Target, a type III secretion protein from Pectobacteriaceae: MTSTELAAMLERWLNGGTPTLQLDIDGGAVALVRQSSGVACSAAIPLRALPDEPMLARALQLADAAHAQFQDDTAILSLSPQDEQLWLWMRPDADDVMQLCRSLETLLNQRDVWLSLLTPRAKTPVSAPLNLNTLAFLQGERHA

Starting minibinder: MSEREKIFKKLFEKLKEIFEEEFGIEIEESDLEPYSDDIYFLKVNGSVLLIEVDSDDNIRIILAKLAENFGIKEIYAIVKKLKKFP

In silico complex, binder last:
Amino acid sequence: MTSTELAAMLERWLNGGTPTLQLDIDGGAVALVRQSSGVACSAAIPLRALPDEPMLARALQLADAAHAQFQDDTAILSLSPQDEQLWLWMRPDADDVMQLCRSLETLLNQRDVWLSLLTPRAKTPVSAPLNLNTLAFLQGERHA
Amino acid sequence: MSEREKIFKKLFEKLKEIFEEEFGIEIEESDLEPYSDDIYFLKVNGSVLLIEVDSDDNIRIILAKLAENFGIKEIYAIVKKLKKFP
Repeated sequence: MTSTELAAMLERWLNGGTPTLQLDIDGGAVALVRQSSGVACSAAIPLRALPDEPMLARALQLADAAHAQFQDDTAILSLSPQDEQLWLWMRPDADDVMQLCRSLETLLNQRDVWLSLLTPRAKTPVSAPLNLNTLAFLQGERHA
Repeated sequence: MSEREKIFKKLFEKLKEIFEEEFGIEIEESDLEPYSDDIYFLKVNGSVLLIEVDSDDNIRIILAKLAENFGIKEIYAIVKKLKKFP
């Protein structure tokens, strides 16, 4: 889906008055909910397995660190009881459709990072303890 | 009765049932505070949950890792019971 197609879809939805919009973007569920104070945006983190207690604890630790670093730009971790799935949640301060589209792109970028961090790496070789991409993303910030 | 008042009462009665059954705690309506039309604060014994309920009774537990959050086991106990909401 292009950003132009997304903007047109959002504009129709905002003008149409229905309370929710459900999308599938890059294979992941996205939900928008019209609220009195704005649009609430959610994106599912499509993990292959339901979160267990250790995974939720790790996710909360990562969310706390991300929130301390990015504050208002950080999507907030949420949990859906009906499907027992982790979602990212945000309510962007968007004044128009294009700002909302940019906020959704930011949300989806964060979802992709979360999916990468929470996906088990059972195939990672023991003889390669350093993953250069992971180190640059997470540990490079802390080592520098 | 407004739709917001109906949603509040459904949510409160379900949370009251959960807290009595799972934790042996009786909550009061004052423990559940509307934050916006769709978002509610539940505050019990210094622990806080943010709960979003839409007009179709879909629930999201908005997790903020603060010193006041519920423990992981408590969160899962609440989540399991909210599967059947309303």

All structures and binding outcomes here are computed predictions, not measurements.

## Design 1

Following Glu52Pro + Leu63Phe + Ile75Met, the binder is predicted to bind far less tightly than the starting design, with no reliable pose. Binder Glu52 had hydrogen-bonded to target Gln35, while Ile75 only grazed target Leu79. Binder Leu63 had nestled against target Leu60, Leu77 and Ser78, pairing backbones with Leu77. Proline may disrupt the strand at 52, or phenylalanine may crowd the pocket, but their effects can't be separated.

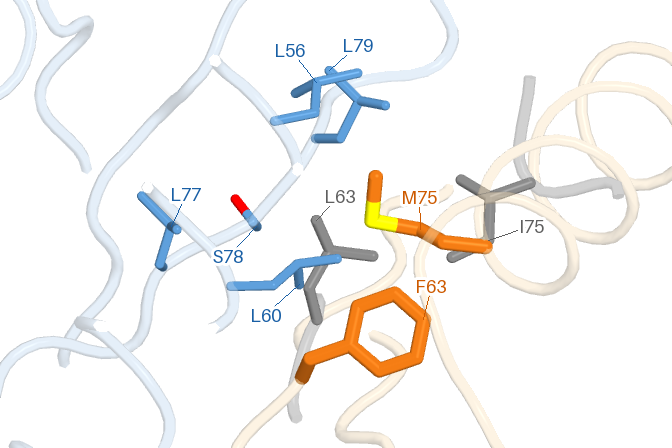
Leu63Phe and Ile75Met near target Leu60, Leu77 and Leu79, with old side chains gray, new ones orange and target residues blue. Dashes in these pictures mark polar contacts in a single prediction; the text follows the consensus of the predictions, so the two can differ.

## Design 2

Note on Asp57Gly: predicted binding goes down. Binder Asp57, in a strand, made a backbone hydrogen bond to target Gln82. With glycine that contact disappears, the pose shifts, and binder Ile59 loses its own bond to Gln82. Extra flexibility may loosen the strand in this setting. The starting design remains the current lead.

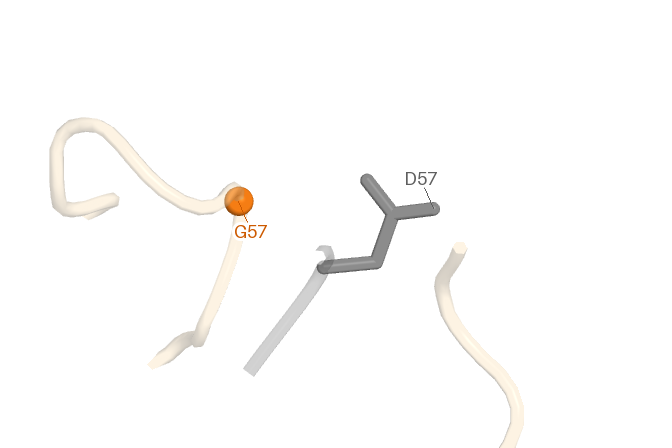
Asp57Gly, with no target residue close enough to draw.

## Design 3

For this binder, Tyr76His is predicted to hinder binding. From its helix, binder Tyr76 lay against target Asp52, Glu53 and Leu56 and hydrogen-bonded to the backbone of Pro51. Histidine keeps only Glu53, probably because its smaller ring can't span the patch. Tyrosine stays.

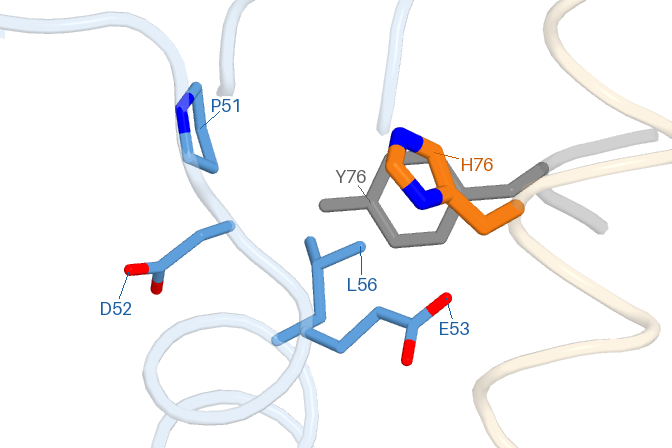
Tyr76His beside target Pro51, Asp52, Glu53 and Leu56.

## Design 4

If Ser55Leu + Asp56Asn + Asn58Lys is introduced, modelled binding improves. The binder's loop residues 55 and 56 lose faint contacts with target Pro19 and Thr20, and Lys58 skims target Gln82 as asparagine did.

The gain seems indirect. The pose shifts, binder Ile59 adds a backbone hydrogen bond to target Ser80 and contact with Gln82, and binder Phe85 makes a backbone bond to Gln82. Binder Tyr76 gives up its bond to target Pro51. All three mutations carry forward in the current lead.

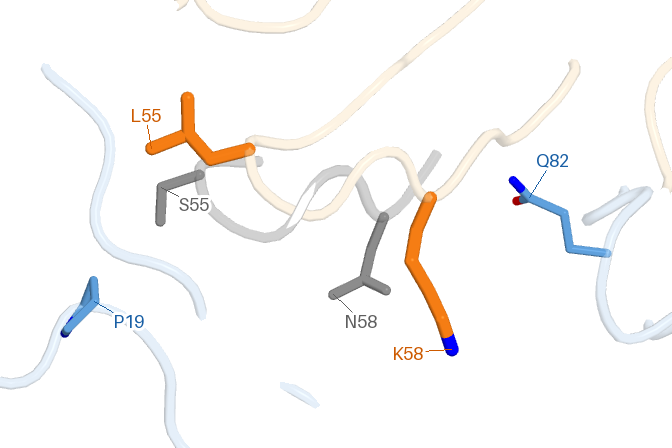
Asn58Lys and Ser55Leu with target Gln82 and Pro19.

## Design 5

With Lys58Tyr + Lys65Gly + Pro86Val, the binder is expected to bind much less tightly than the current lead. Binder Tyr58 and Val86 now press against target Gln82, but Ile59's side-chain contact and Phe85's hydrogen bond there vanish. The new contacts may displace more useful ones. Binder Gly65 only brushes target Asp64, as lysine did, though glycine could destabilize its helix.

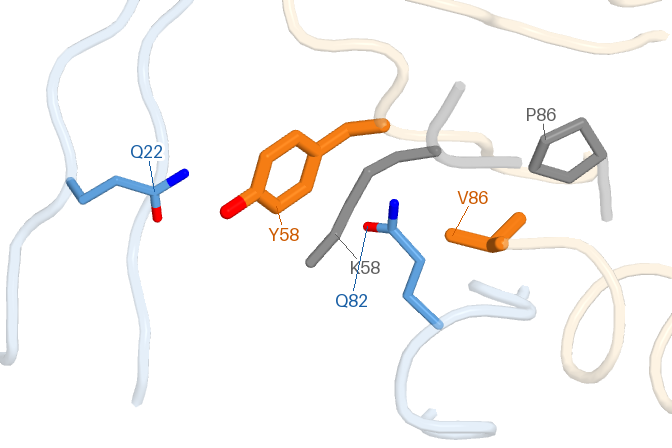
Lys58Tyr and Pro86Val with target Gln22 and Gln82.

## Design 6

Following Asp37Glu + Ile59Arg + Glu68His, predicted binding is far weaker, and no dependable pose emerges. Binder Asp37 and Glu68 were marginal contacts, whereas Ile59 rested against target Pro81 and Gln82 and made backbone bonds to Ser80 and Gln82. A long, charged side chain in that spot is my main suspect, though it isn't tested alone.

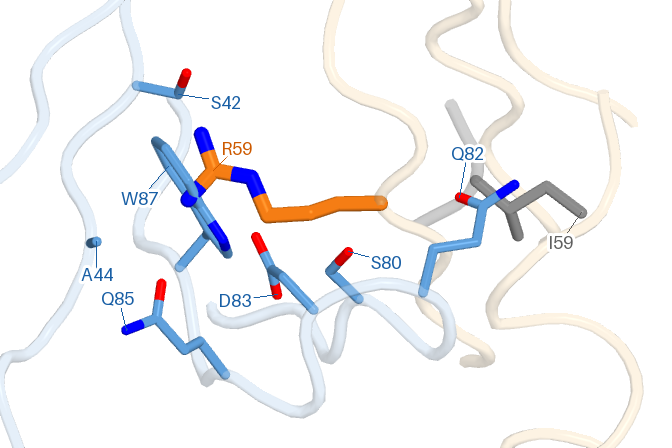
Ile59Arg overlaid on the current lead's pose, near target Ser80, Gln82 and Trp87.

## Design 7

Note on Asp37Tyr + Lys73Asn + Leu82Tyr: predicted binding drops sharply, leaving no trustworthy pose. Binder Asp37 had grazed target Ser36, Ser37 and Arg91, Lys73 had grazed target Glu53, and Leu82 had leaned on target Pro81. Tyrosine may be too bulky beside that proline, and removing charges that complement Arg91 and Glu53 could add to the cost.

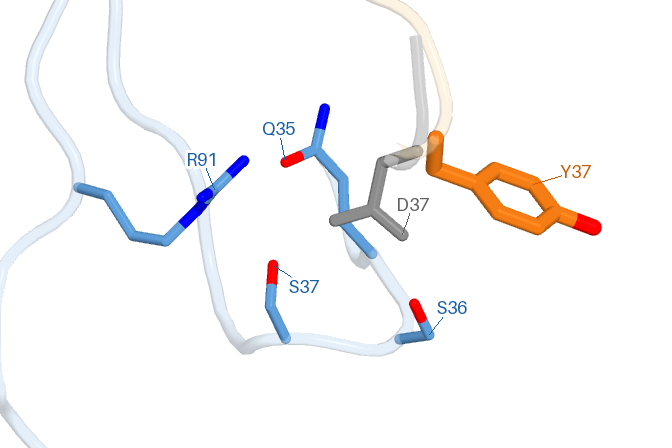
Asp37Tyr overlaid on the current lead's pose, near target Gln35, Ser36, Ser37 and Arg91.

## Design 8

For this binder, Arg4Lys + Arg60Leu + Lys83Arg is expected to hinder binding. Binder position 4 makes no lasting contact, and Arg83 preserves lysine's salt bridge to target Glu84. The clearest change is at binder position 60, where leucine adds contact with target Ser78 and Trp89 but can't make arginine's hydrogen bond to Ser42. The extra packing may not repay that loss, and the current lead stands.

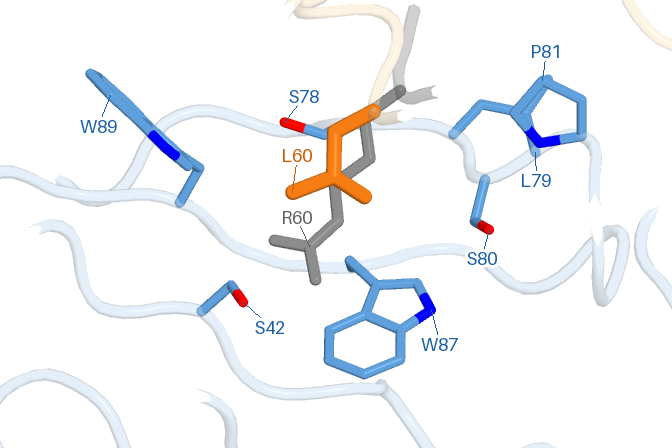
Arg60Leu among target Ser42, Ser78, Ser80, Trp87 and Trp89.

## Design 9

If Glu52Asp + Ile59Ala + Ala67Arg is introduced, predicted binding weakens greatly, and the pose becomes uncertain. Binder Glu52 and Ala67 had only skirted target Trp89 and Leu60, respectively. Alanine at 59 removes most of the side chain that covered target Pro81 and Gln82. As in design 6, replacing Ile59 looks costly, although the accompanying mutations could contribute.

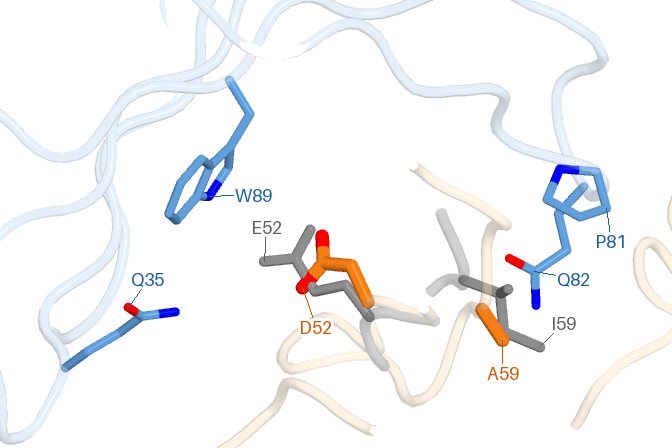
Ile59Ala and Glu52Asp overlaid on the current lead's pose, with target Gln35, Pro81, Gln82 and Trp89.

## Design 10

With Ala64Ser, the binder is expected to bind more tightly. This binder loop residue only brushes target Leu60 before and after, so the contacts don't explain the gain. Serine might steady the loop next to binder Leu63, but that is a guess. It joins the current lead.

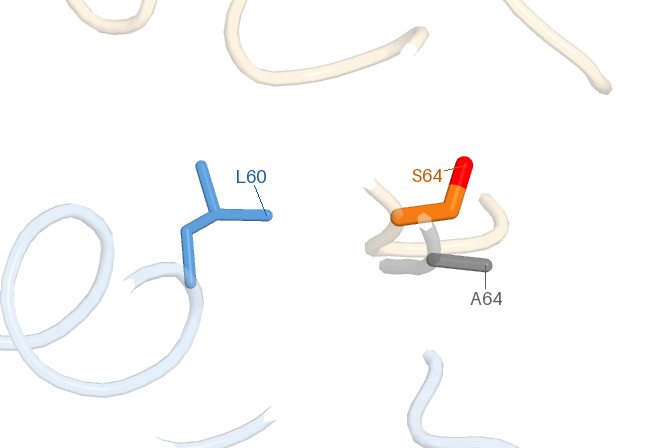
Ala64Ser beside target Leu60.

## Design 11

Following Lys58Arg + Leu63Gln + Leu82Tyr, the binder is predicted to bind far less tightly, without a credible pose. Lys58Arg is a conservative swap at the fringe of target Gln82. Binder Leu63, however, sat among target Leu60, Leu77, Ser78 and Leu79, a mostly hydrophobic pocket that probably suits glutamine poorly. Leu82Tyr again adds bulk by target Pro81 and may share the blame.

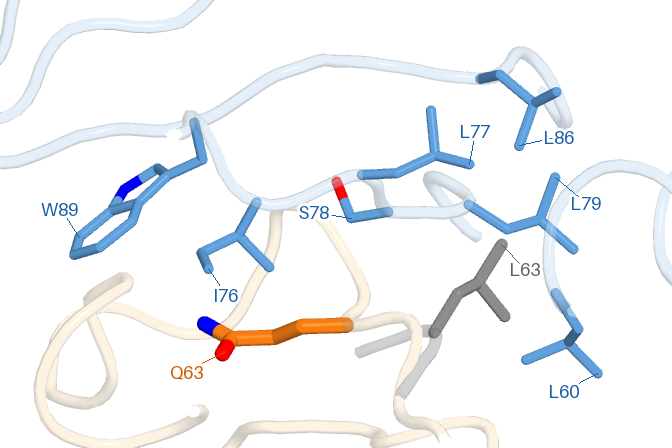
Leu63Gln among target Leu60, Leu77, Ser78 and Leu79.

## Design 12

Note on Val48Pro + Asp57Gly + Val79Asn: predicted binding goes up. Binder position 48 stays out of contact, and Asn79 touches target Leu79 and Pro81 just as valine did. Unlike in design 2, binder Gly57 keeps the backbone bond to target Gln82, so glycine's effect appears to depend on context.

Elsewhere, binder Ile61 gains contact with target Pro81, and Lys73 forms a salt bridge with target Glu53. These may outweigh the packing that binder Arg60 and Ile62 lose. No single mutation can be credited, and all three enter the current lead.

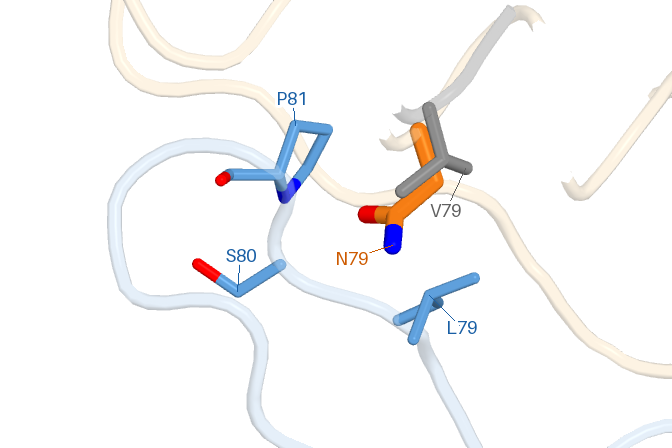
Val79Asn beside target Leu79, Ser80 and Pro81.

## Design 13

For this binder, Ser30Asp + Ser36Asp + Ile61Leu is predicted to hinder binding. Binder position 30 stays clear of the target, while Asp36 gains a hydrogen bond to target Ser37 and a salt bridge to Arg91. Binder Leu61 keeps the backbone pairing with target Leu79 but loses isoleucine's side-chain contact with Leu79 and Pro81. The bridge from binder Lys73 also goes. Peripheral gains apparently don't offset a looser center, so the current lead is kept.

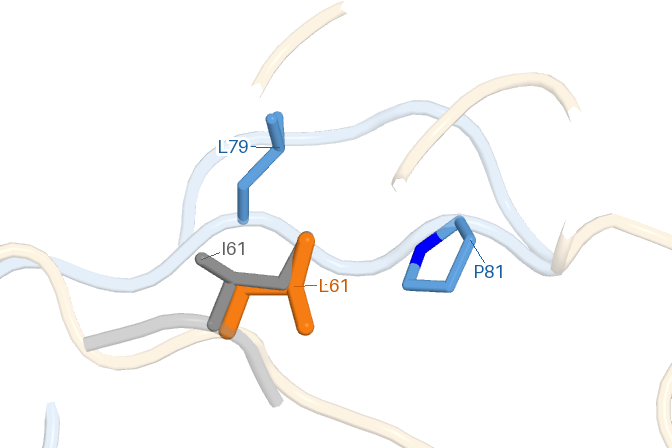
Ile61Leu beside target Leu79 and Pro81.

## Design 14

If Arg60Leu is introduced alone, modelled binding becomes far weaker, with no reliable pose. This isolates a mutation from design 8, now in the current lead. Binder Arg60's contribution here was its hydrogen bond to target Ser42, which suggests the position needs a long, polar side chain.

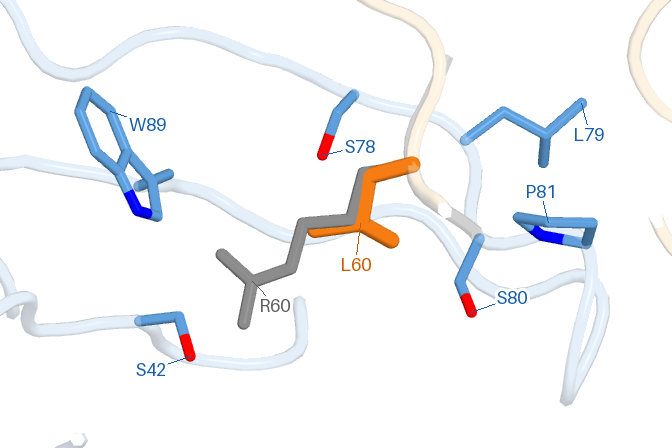
Arg60Leu near target Ser42, Ser78, Ser80 and Trp89.

## Design 15

With Arg60Leu + Ile72Ala + Lys84Gly, the binder is expected to bind less tightly. Binder Leu60 again trades the target Ser42 bond for contact with Ser78, Ser80, Trp87 and Trp89. In the helix, binder Ala72 touches target Glu53, Leu56 and Ala57 but no longer reaches Leu60. Position 84 makes no lasting contact either way. Binder Gly57's hydrogen bond and Lys73's salt bridge also disappear. The contacts don't explain why the drop is milder than with Arg60Leu alone.

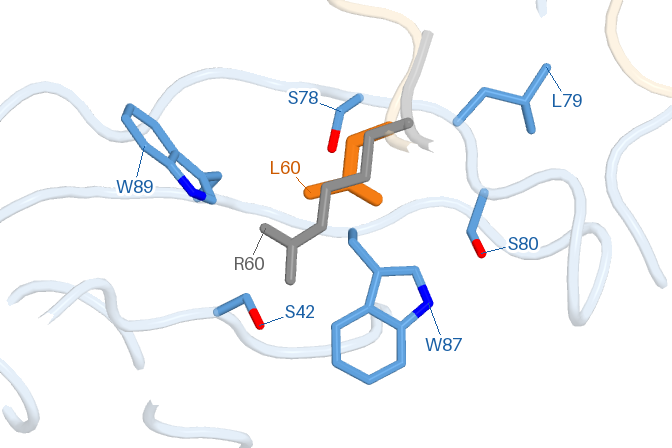
Arg60Leu with target Ser42, Ser78, Ser80, Trp87 and Trp89.

## Design 16

Following Lys58Glu + Glu68Asp + Asn79Gln, predicted binding is much weaker. Binder Glu58 still skims target Gln82, and Gln79 keeps its contacts with target Leu79 and Pro81. Binder Asp68 leaves the like charge of target Asp64 and meets Leu60. The salt bridge between binder Lys73 and target Glu53 is lost, and the charge reversal at 58 may suit this acidic surface poorly, but the contacts hardly account for so large a drop.

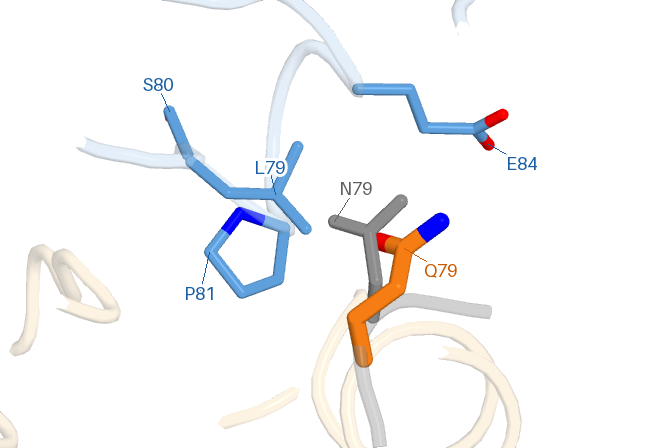
Asn79Gln near target Leu79, Ser80, Pro81 and Glu84.

## What the target wants

The best design overall is design 12, which carries Val48Pro + Ser55Leu + Asp56Asn + Asp57Gly + Asn58Lys + Ala64Ser + Val79Asn. It is predicted to bind far better than the start, with a confidently modelled interface.

Final sequence: MSEREKIFKKLFEKLKEIFEEEFGIEIEESDLEPYSDDIYFLKVNGSPLLIEVDLNGKIRIILSKLAENFGIKEIYAINKKLKKFP

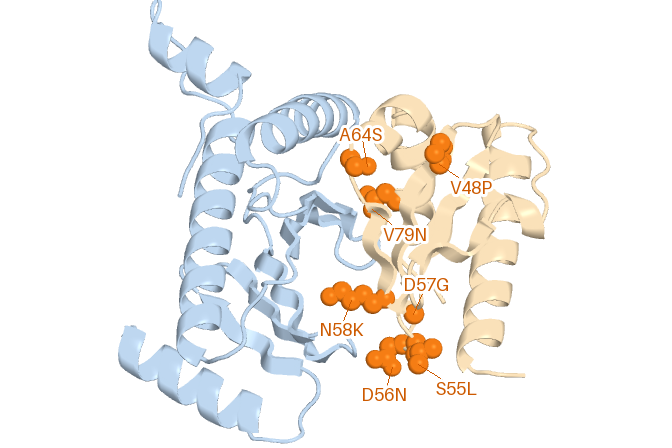
The final complex, with the target pale blue, the binder pale orange and side chains that differ from the start as orange spheres.

The predictions favor a binder strand running along target residues 77 to 82, held by backbone hydrogen bonds from binder positions 57, 59, 61 and 63. Its side chains should be isoleucine at 59 and 61 to cover target Pro81, leucine at 63 for the hydrophobic pocket, and arginine at 60 to reach target Ser42.

On the adjoining binder helix, they favor Ile72 and a large aromatic Tyr76 against the target helix around Glu53, with Asn79 and Leu82 by target Pro81. Lysines at binder positions 73, 80 and 83 complement target Glu53 and Glu84.

The best-supported mutations to avoid are Arg60Leu and Tyr76His, each predicted to weaken binding on its own. Replacing Ile59, Ile61 or Leu63, or enlarging Leu82, also looks unfavorable, though only tested in combination. The predicted gains come with mutations around these anchors that leave the anchors themselves intact.